# Substitutions in a minibinder against a Bacillaceae JAB domain protein

The site on this JAB domain-containing protein from Bacillaceae poses a mixed chemical problem. Aromatic and aliphatic side chains offer surface to bury, but they lie among acidic groups and loop backbone that need polar partners if water is displaced.

Target sequence: MKELLFNLPDGRTLFIREPAIQKMLGYQQSNENDCEAGGILIGRILIENNHFIIDEVSEPYPTDTRKRHRFIRSQKGHQEYFNALWEEYEGRCFYLGEWHTHPEKVPLPSTVDRRGWRENLSLLYETDSLFFIIVGTEKIKVWYGKCGTGEIACMEGGWENERKTSKKTI

Starting 80-residue minibinder: MTRTDDEVIVRIPADKLRGVRLSEVLVRAFPDPDDPRYRVAYIAAGPFNRYVVALRLLPGFEPSARFDENGDLIVRLVRA

Folding the sequences together gives this model.
């Protein structure tokens, strides 16, 4: 049970809320025959400092393709999920990227993953950044992608700074 | 875009809309959190709101949308 914090190269932060983390962890490929899972990332961009918060993730739909080493997201279910949240948040939520699982302990993107990420980053979005999450069996890794340029970097972090958080709440 | 007190027309060029279908166009207005007299109207097109235009309007505008002969998206907002 934890919220995760990652640092962007430009000094902004990405914060992933616990409910979103727990949904993704529920699909970890812990067993030999578990298929990849994935979805989209939805959240907020804070007005005052442009930090990012991932509040929600979608989960696999029957129309998605799920294999041991391959996840292909179909648009329909995930689009309907996004539209419902966008309505609920009165237009104040953003598509922030995508996630999927890998069967290895500490995940790395495949050539197919990297190609898909670059294609995704070539589209126009409300945000200047997308995030790409791979959930391994022992570690969650996050990549930052800059819209327009297509630059991709692995992000450092993956844990909450307990001392800072405790002091700020009081 | 053209705009009067009772009508707003937004033209979105076809080259911004590659592969977008009319069913992927959303036009919605929500209360402006900073000023309750107004609405923020969103014209969103494409998967996950890939192309978005936001407008501040008085309440009561009704949307319509169509593609013209050049493939441009024409969104018309009219207040009765």
């Amino acid at each position: 049970m934890k919220e995760l914090l990652f640092n962007l190269p430009d000094g902004r932060t990405l914060f992933i809320r616990e409910p979103a983390i727990q949904k993704m962890l529920g699909y970890q490929q812990s067993n030999e025959n578990d298929c990849e899972a994935g979805g989209i990332l939805i959240g907020r961009i804070l007005i005052e400092n442009n930090h990012f918060i991932i509040d929600e993730v979608s989960e696999p739909y029957p129309t998605d393709t799920r294999k041991r080493h391959r996840f292909i997201r179909s648009q329909k279910g995930h689009q309907e999920y996004f539209n419902a949240l966008w309505e609920e948040y009165e237009g104040r939520c953003f598509y922030l990227g995508e996630w999927h699982t890998h069967p290895e302990k500490v995940p790395l993107p495949s050539t197919v993953d990297r190609r898909g990420w670059r294609e995704n980053l070539s589209l126009l979005y409300e945000t200047d950044s997308l995030f790409f999450i791979i959930v391994g069996t022992e570690k969650i890794k996050v990549w930052y992608g800059k819209c327009g340029t297509g630059e991709i970097a692995c992000m450092e972090g993956g844990w909450e700074n307990e001392r800072k958080t405790s002091k700020k709440t009081i | 875009m053209t705009r009067t007190d009772d009508e707003v027309i937004v033209r979105i060029p076809a080259d911004k809309l590659r592969g977008v279908r009319l069913s992927e166009v959303l036009v919605r207005a929500f209360p402006d959190p900073d000023d309750p007299r107004y609405r923020v109207a969103y014209i969103a097109a494409g998967p996950f709101n890939r192309y978005v235009v936001a407008l501040r309007l008085l309440p009561g505008f009704e949307p319509s949308a169509r593609f013209d002969e050049n493939g441009d998206l024409i969104v018309r907002l009219v207040r009765a």

All structures here are models, and every gain, loss or preservation of binding is calculated rather than measured.

Initially, binder Phe48 lies against target Ile40, His78, Gln79, Phe82 and Tyr95. The binder's Leu26, Arg28, Phe30 and Tyr42 gather around target Trp86, with Arg28 also forming a salt bridge to Glu87. Binder Arg50 and Val52 meet the target's Leu123–Glu126 loop. Each mutant is built on the current lead, the best design so far, and compared with it.

## F48Y + R50G + V52A

Predicted binding is improved. Binder Tyr48 keeps the phenylalanine's packing and backbone hydrogen bond to target Gln79, and adds a hydrogen bond to Arg73. Gly50 gives up packing on the target's Leu123 and Leu124 but pairs backbone to backbone with Glu126, which Ala52 only grazes. Either new bond could contribute. All three substitutions enter the current lead.

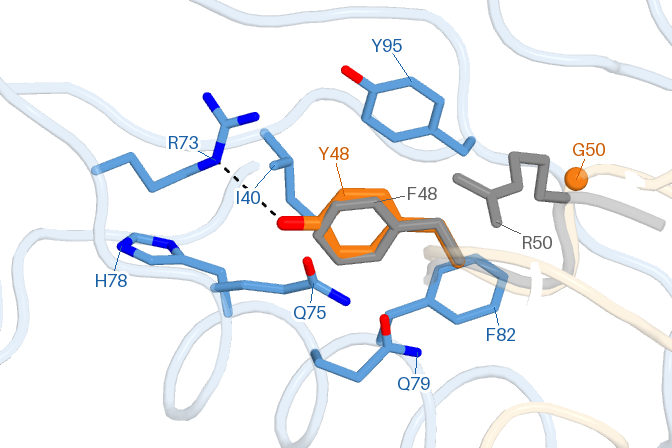
F48Y and R50G near target Arg73, Gln79, Phe82 and Tyr95, with old side chains gray, new ones orange and target residues blue. These views use one predicted model apiece and draw its polar contacts as dashes; the discussion ignores those that don't recur across predictions.

## F30K + Y42T + Y48F

Computed binding goes down sharply, and no reliable pose emerges. In the lead, binder Phe30 and Tyr42 both cover target Trp86. Flexible, charged lysine and short threonine are probably poor replacements for rings against an indole. Phe48 worked in the starting complex, making it a less likely cause.

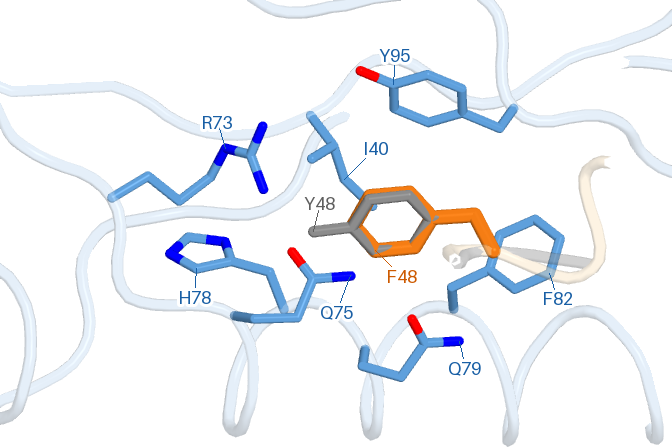
Y48F with target Arg73, His78, Gln79, Phe82 and Tyr95.

## K16Y + E24A + Y51L

This mutant underperforms badly in silico. Binder Lys16 and Tyr51 both rest on target Leu124, whereas Tyr16 finds no stable contact and Leu51 merely brushes Tyr125. Position 24 has no lasting contact before or after. Binder Tyr42 also loses target Gly91, and Pro47 loses Gln75, suggesting that the disturbance spreads beyond the loop.

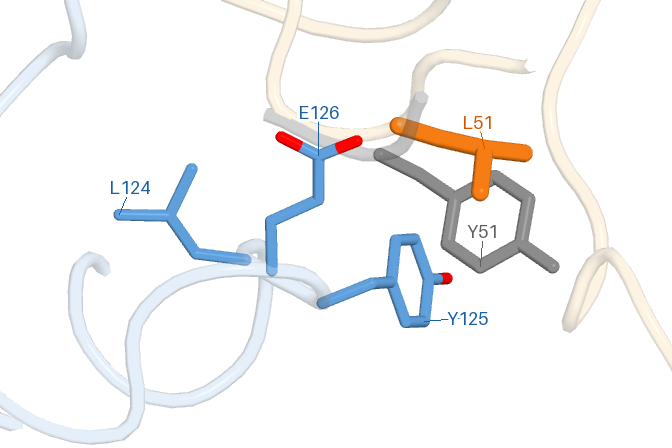
Y51L beside target Leu124, Tyr125 and Glu126.

## L17N + R28Q + Y48R

Predicted binding is greatly reduced, and the binder cannot be placed with confidence. Glutamine lacks the charge for binder Arg28's salt bridge to target Glu87. Arg48 would bring a positive charge to the largely hydrophobic patch by target Phe82 and Tyr95, near Arg73. Either could be costly, while binder Leu17 had only marginal contact to lose.

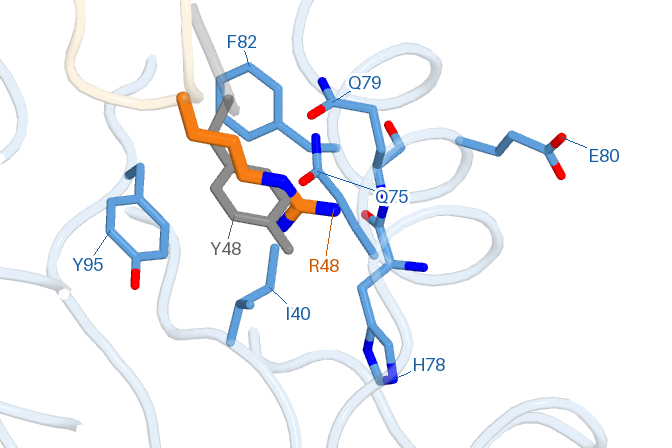
Y48R laid onto the lead's pose, among target Ile40, Gln79, Phe82 and Tyr95.

## Y48N + Y51H

The pair is predicted to diminish binding severely, leaving no dependable pose. Asparagine is probably too small and polar to replace binder Tyr48 against target Ile40, Phe82 and Tyr95. Histidine also offers target Leu124 a smaller, more polar ring than Tyr51 does.

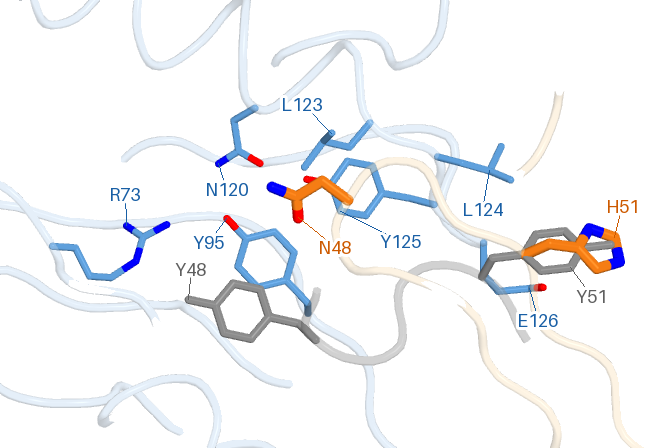
Y48N and Y51H laid onto the lead's pose, with target Arg73, Tyr95 and Leu124.

## R18K + F30Y + P47W

Computed binding falls steeply, and the model settles on no convincing arrangement. In the lead, binder Arg18 hydrogen-bonds to the backbone of target Ser122, Phe30 contacts Trp86, Glu87 and Glu90, and Pro47 touches Gln75. Replacing a rigid proline with bulky tryptophan might distort the loop carrying Tyr48, but the two conservative substitutions cannot be cleared.

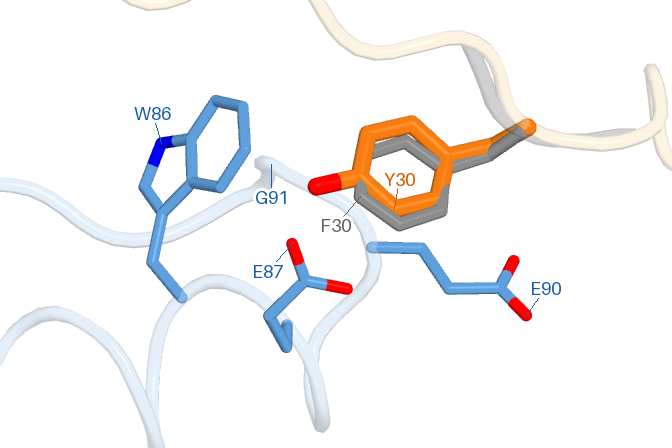
F30Y laid onto the lead's pose, beside target Trp86, Glu87 and Glu90.

## L26H + G50R + Y51R

This mutant outperforms the current lead in silico. Restored binder Arg50 keeps the backbone pairing with target Glu126, packs on Leu123 and Tyr125, and hydrogen-bonds to the backbone of Leu123 and Leu124. Arg51 trades tyrosine's packing on Leu124 for a salt bridge to Glu126.

Arginine's long stem and hydrogen-donating tip plausibly suit a loop offering hydrophobic surface, carbonyls and an acid. The gain comes even though binder His26 scarcely reaches target Trp86 and Lys16 loses its packing on Leu124. All three substitutions are carried forward.

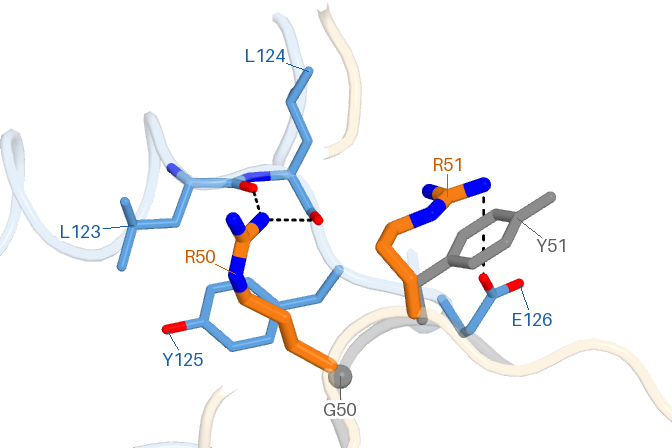
G50R and Y51R along target Leu123, Leu124, Tyr125 and Glu126.

## K16A + R50F + R51S

Predicted binding is much reduced. Binder Phe50 packs along target Leu123–Tyr125 but cannot make arginine's side-chain hydrogen bonds, and its backbone pairing shifts from Glu126 to Tyr125. Ser51 loses the salt bridge, and Ala52 loses a backbone hydrogen bond to Glu126. Ala16 gains packing on target Leu124, but added hydrophobic contact apparently cannot replace the polar network.

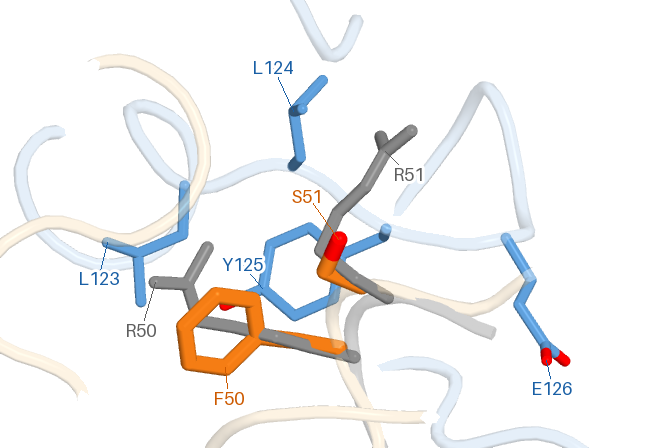
R50F and R51S against the target's Leu123–Glu126 loop.

## D15S + R18Q

Computed binding goes up. Binder Gln18 retains arginine's hydrogen bond to the backbone of target Ser122, adds one to that of Leu124, and packs on Leu123 and Leu124. Its shorter side chain, whose amide can both donate and accept, may fit this backbone better. Ser15, like the aspartate, hardly touches the target, though an indirect effect is possible.

Elsewhere, binder Arg51 gains packing on target Leu124, while Tyr48 loses its bond to Arg73, which therefore seems dispensable. Both substitutions join the current lead.

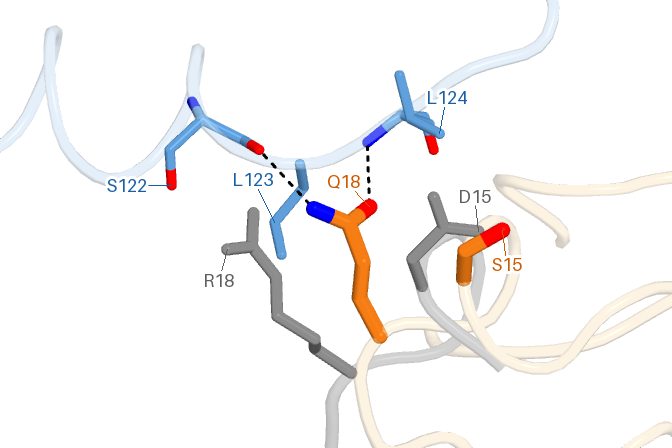
R18Q and D15S near target Ser122, Leu123 and Leu124.

## Q18V + P47Y + R50Y

These substitutions are predicted to diminish binding substantially. Binder Val18 has no steady contact, and Tyr50 only skims target Tyr125, so both positions lose their hydrogen bonds to the loop. Tyr47 touches target Gln75 as proline did. New contacts from binder Tyr48 and Asn49 appear insufficient to compensate.

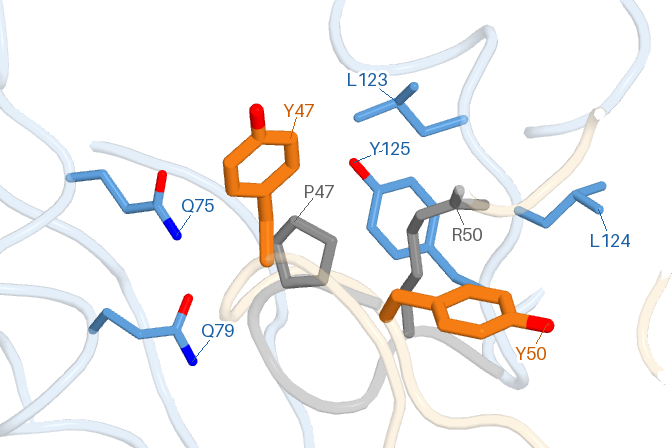
R50Y and P47Y with target Gln75, Gln79 and Leu123–Tyr125.

## Q18R + Y48F

The mutant underperforms in silico. Binder Phe48 keeps the tyrosine's contacts and adds target His78, whereas Arg18 barely reaches Ser122 and loses glutamine's bonds and packing. The contacts point to position 18, although neither substitution is tested alone.

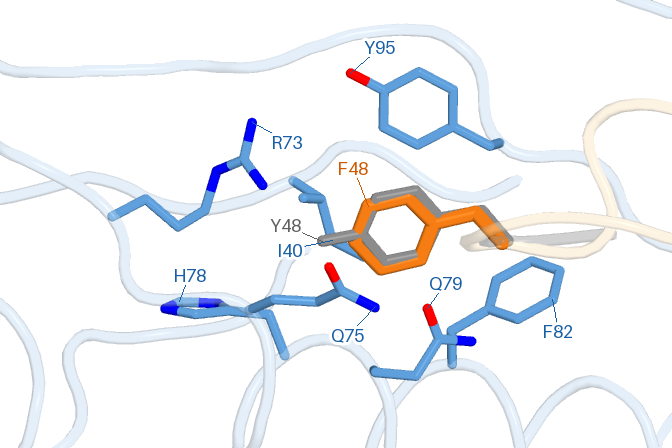
Y48F among target Ile40, His78, Gln79, Phe82 and Tyr95.

## Q18D + R50K + R51K

Computed binding drops markedly. Binder Lys50 keeps the backbone pairing with target Glu126 and packing on Tyr125, but loses its other contacts. Lys51 forms no salt bridge, and Asp18 only grazes target Leu123. Positive charge alone may be insufficient, since lysine lacks arginine's broad array of donors, but the loss of Gln18 confounds the comparison.

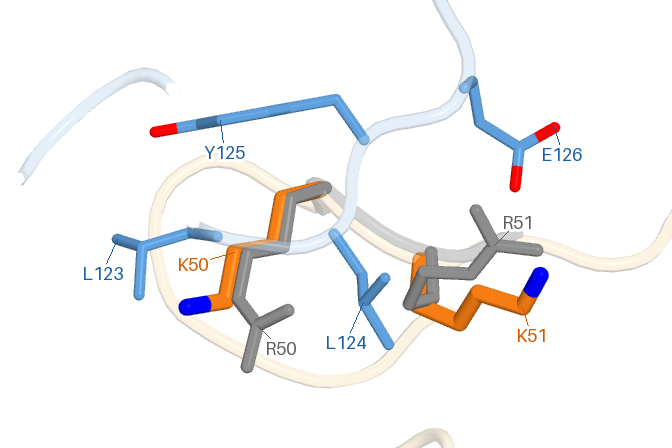
R50K and R51K beside target Leu123, Leu124, Tyr125 and Glu126.

## F30Y + Y42R + R50E

Predicted binding is far weaker, with no trustworthy pose. Binder Arg42 removes a ring from target Trp86, and Glu50 would put negative charge near backbone carbonyls and target Glu126. F30Y again appears in a large loss, but its own effect remains unresolved.

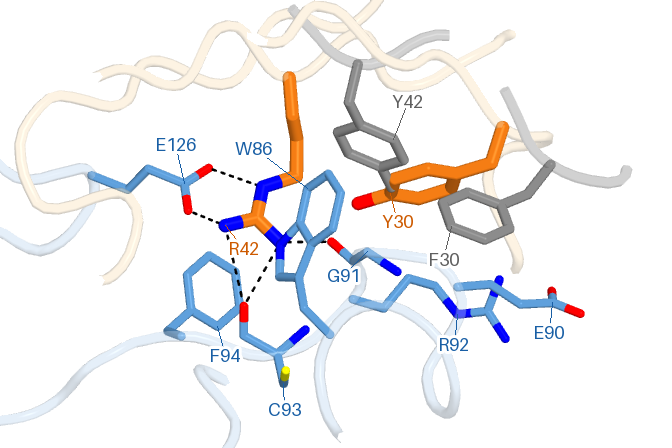
Y42R and F30Y near target Trp86, Glu90, Gly91 and Arg92.

## F30G + P47N + N49S

A large reduction in binding is predicted, and the binder's position is uncertain. Gly30 removes the ring that covers target Trp86 and may destabilize its own strand. The other substitutions flank binder Tyr48, replacing residues that touch target Gln75 and Phe82, and could loosen that loop.

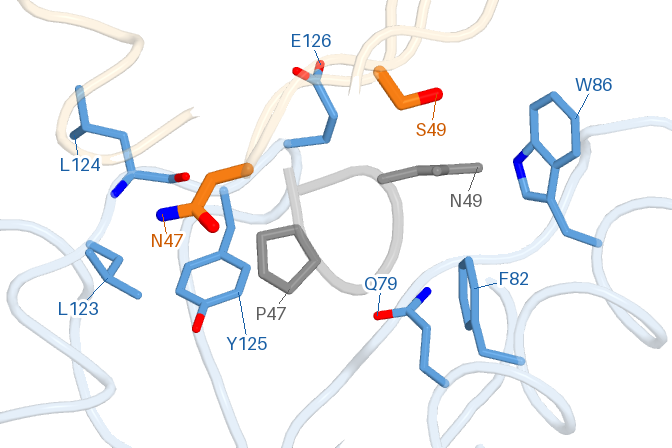
P47N and N49S laid onto the lead's pose, with target Gln79, Phe82 and Trp86.

## R28G + P47V + R50I

Computed binding goes down a long way. Binder Gly28 loses the salt bridge to target Glu87 and most contact with Trp86. Ile50 retains only packing on Tyr125, while Arg51 loses its salt bridge to Glu126. Val47 still touches target Gln75. New contacts from binder Pro31 and Pro33 to target Arg92 apparently do not offset these losses.

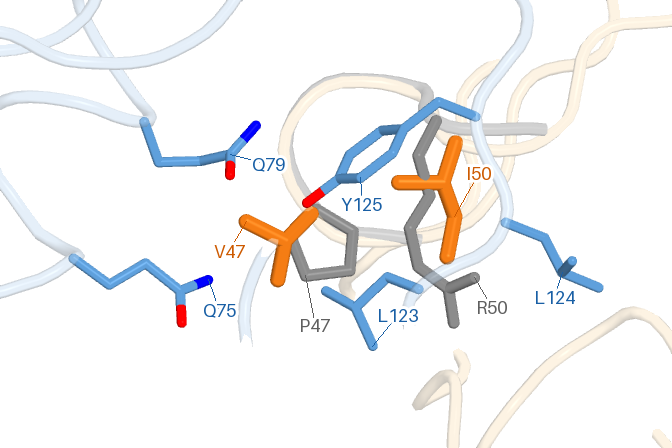
R50I and P47V with target Gln75, Gln79 and Leu123–Tyr125.

## The resulting design

The best design is the lead established by D15S + R18Q. Relative to the start, it carries D15S + R18Q + L26H + F48Y + Y51R + V52A, with Arg50 restored. Its predicted binding is greatly improved, and its interface is modelled with confidence.

Final sequence: MTRTDDEVIVRIPASKLQGVRLSEVHVRAFPDPDDPRYRVAYIAAGPYNRRAVALRLLPGFEPSARFDENGDLIVRLVRA

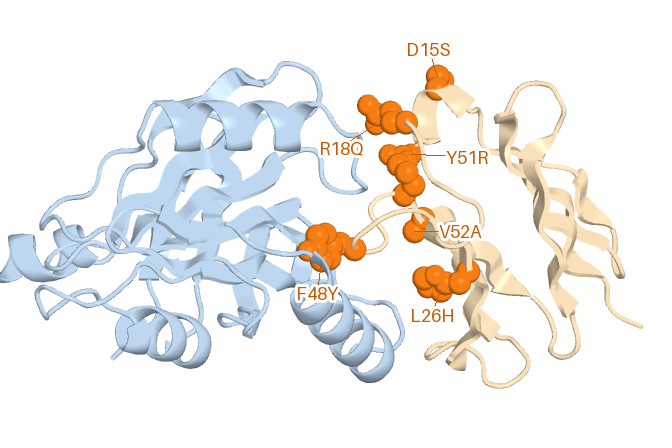
The whole final complex, with the target pale blue, the binder pale orange and side chains that differ from the start as orange spheres.

## What this target wants from a binder

The predictions favor an aromatic ring at binder position 48, tyrosine or possibly phenylalanine, against target Ile40, Gln79, Phe82 and Tyr95, with Pro47 and Asn49 retained around it. They also favor binder Phe30 and Tyr42 over target Trp86, and Arg28 paired with Glu87.

Along the target's Ser122–Glu126 loop, the preferred side chains combine packing with hydrogen bonding: binder Gln18 and Arg50 for the backbone, and Arg51 for Glu126. Main-chain bonds from binder positions 50 and 52 also hold Glu126, and a small alanine suffices at 52.

The models argue against small or charged replacements for the aromatic residues, removing Arg28's charge, and exchanging the arginines at 50 and 51 for lysine or hydrophobic residues. Because every mutant combines substitutions, these position-by-position preferences remain inferences.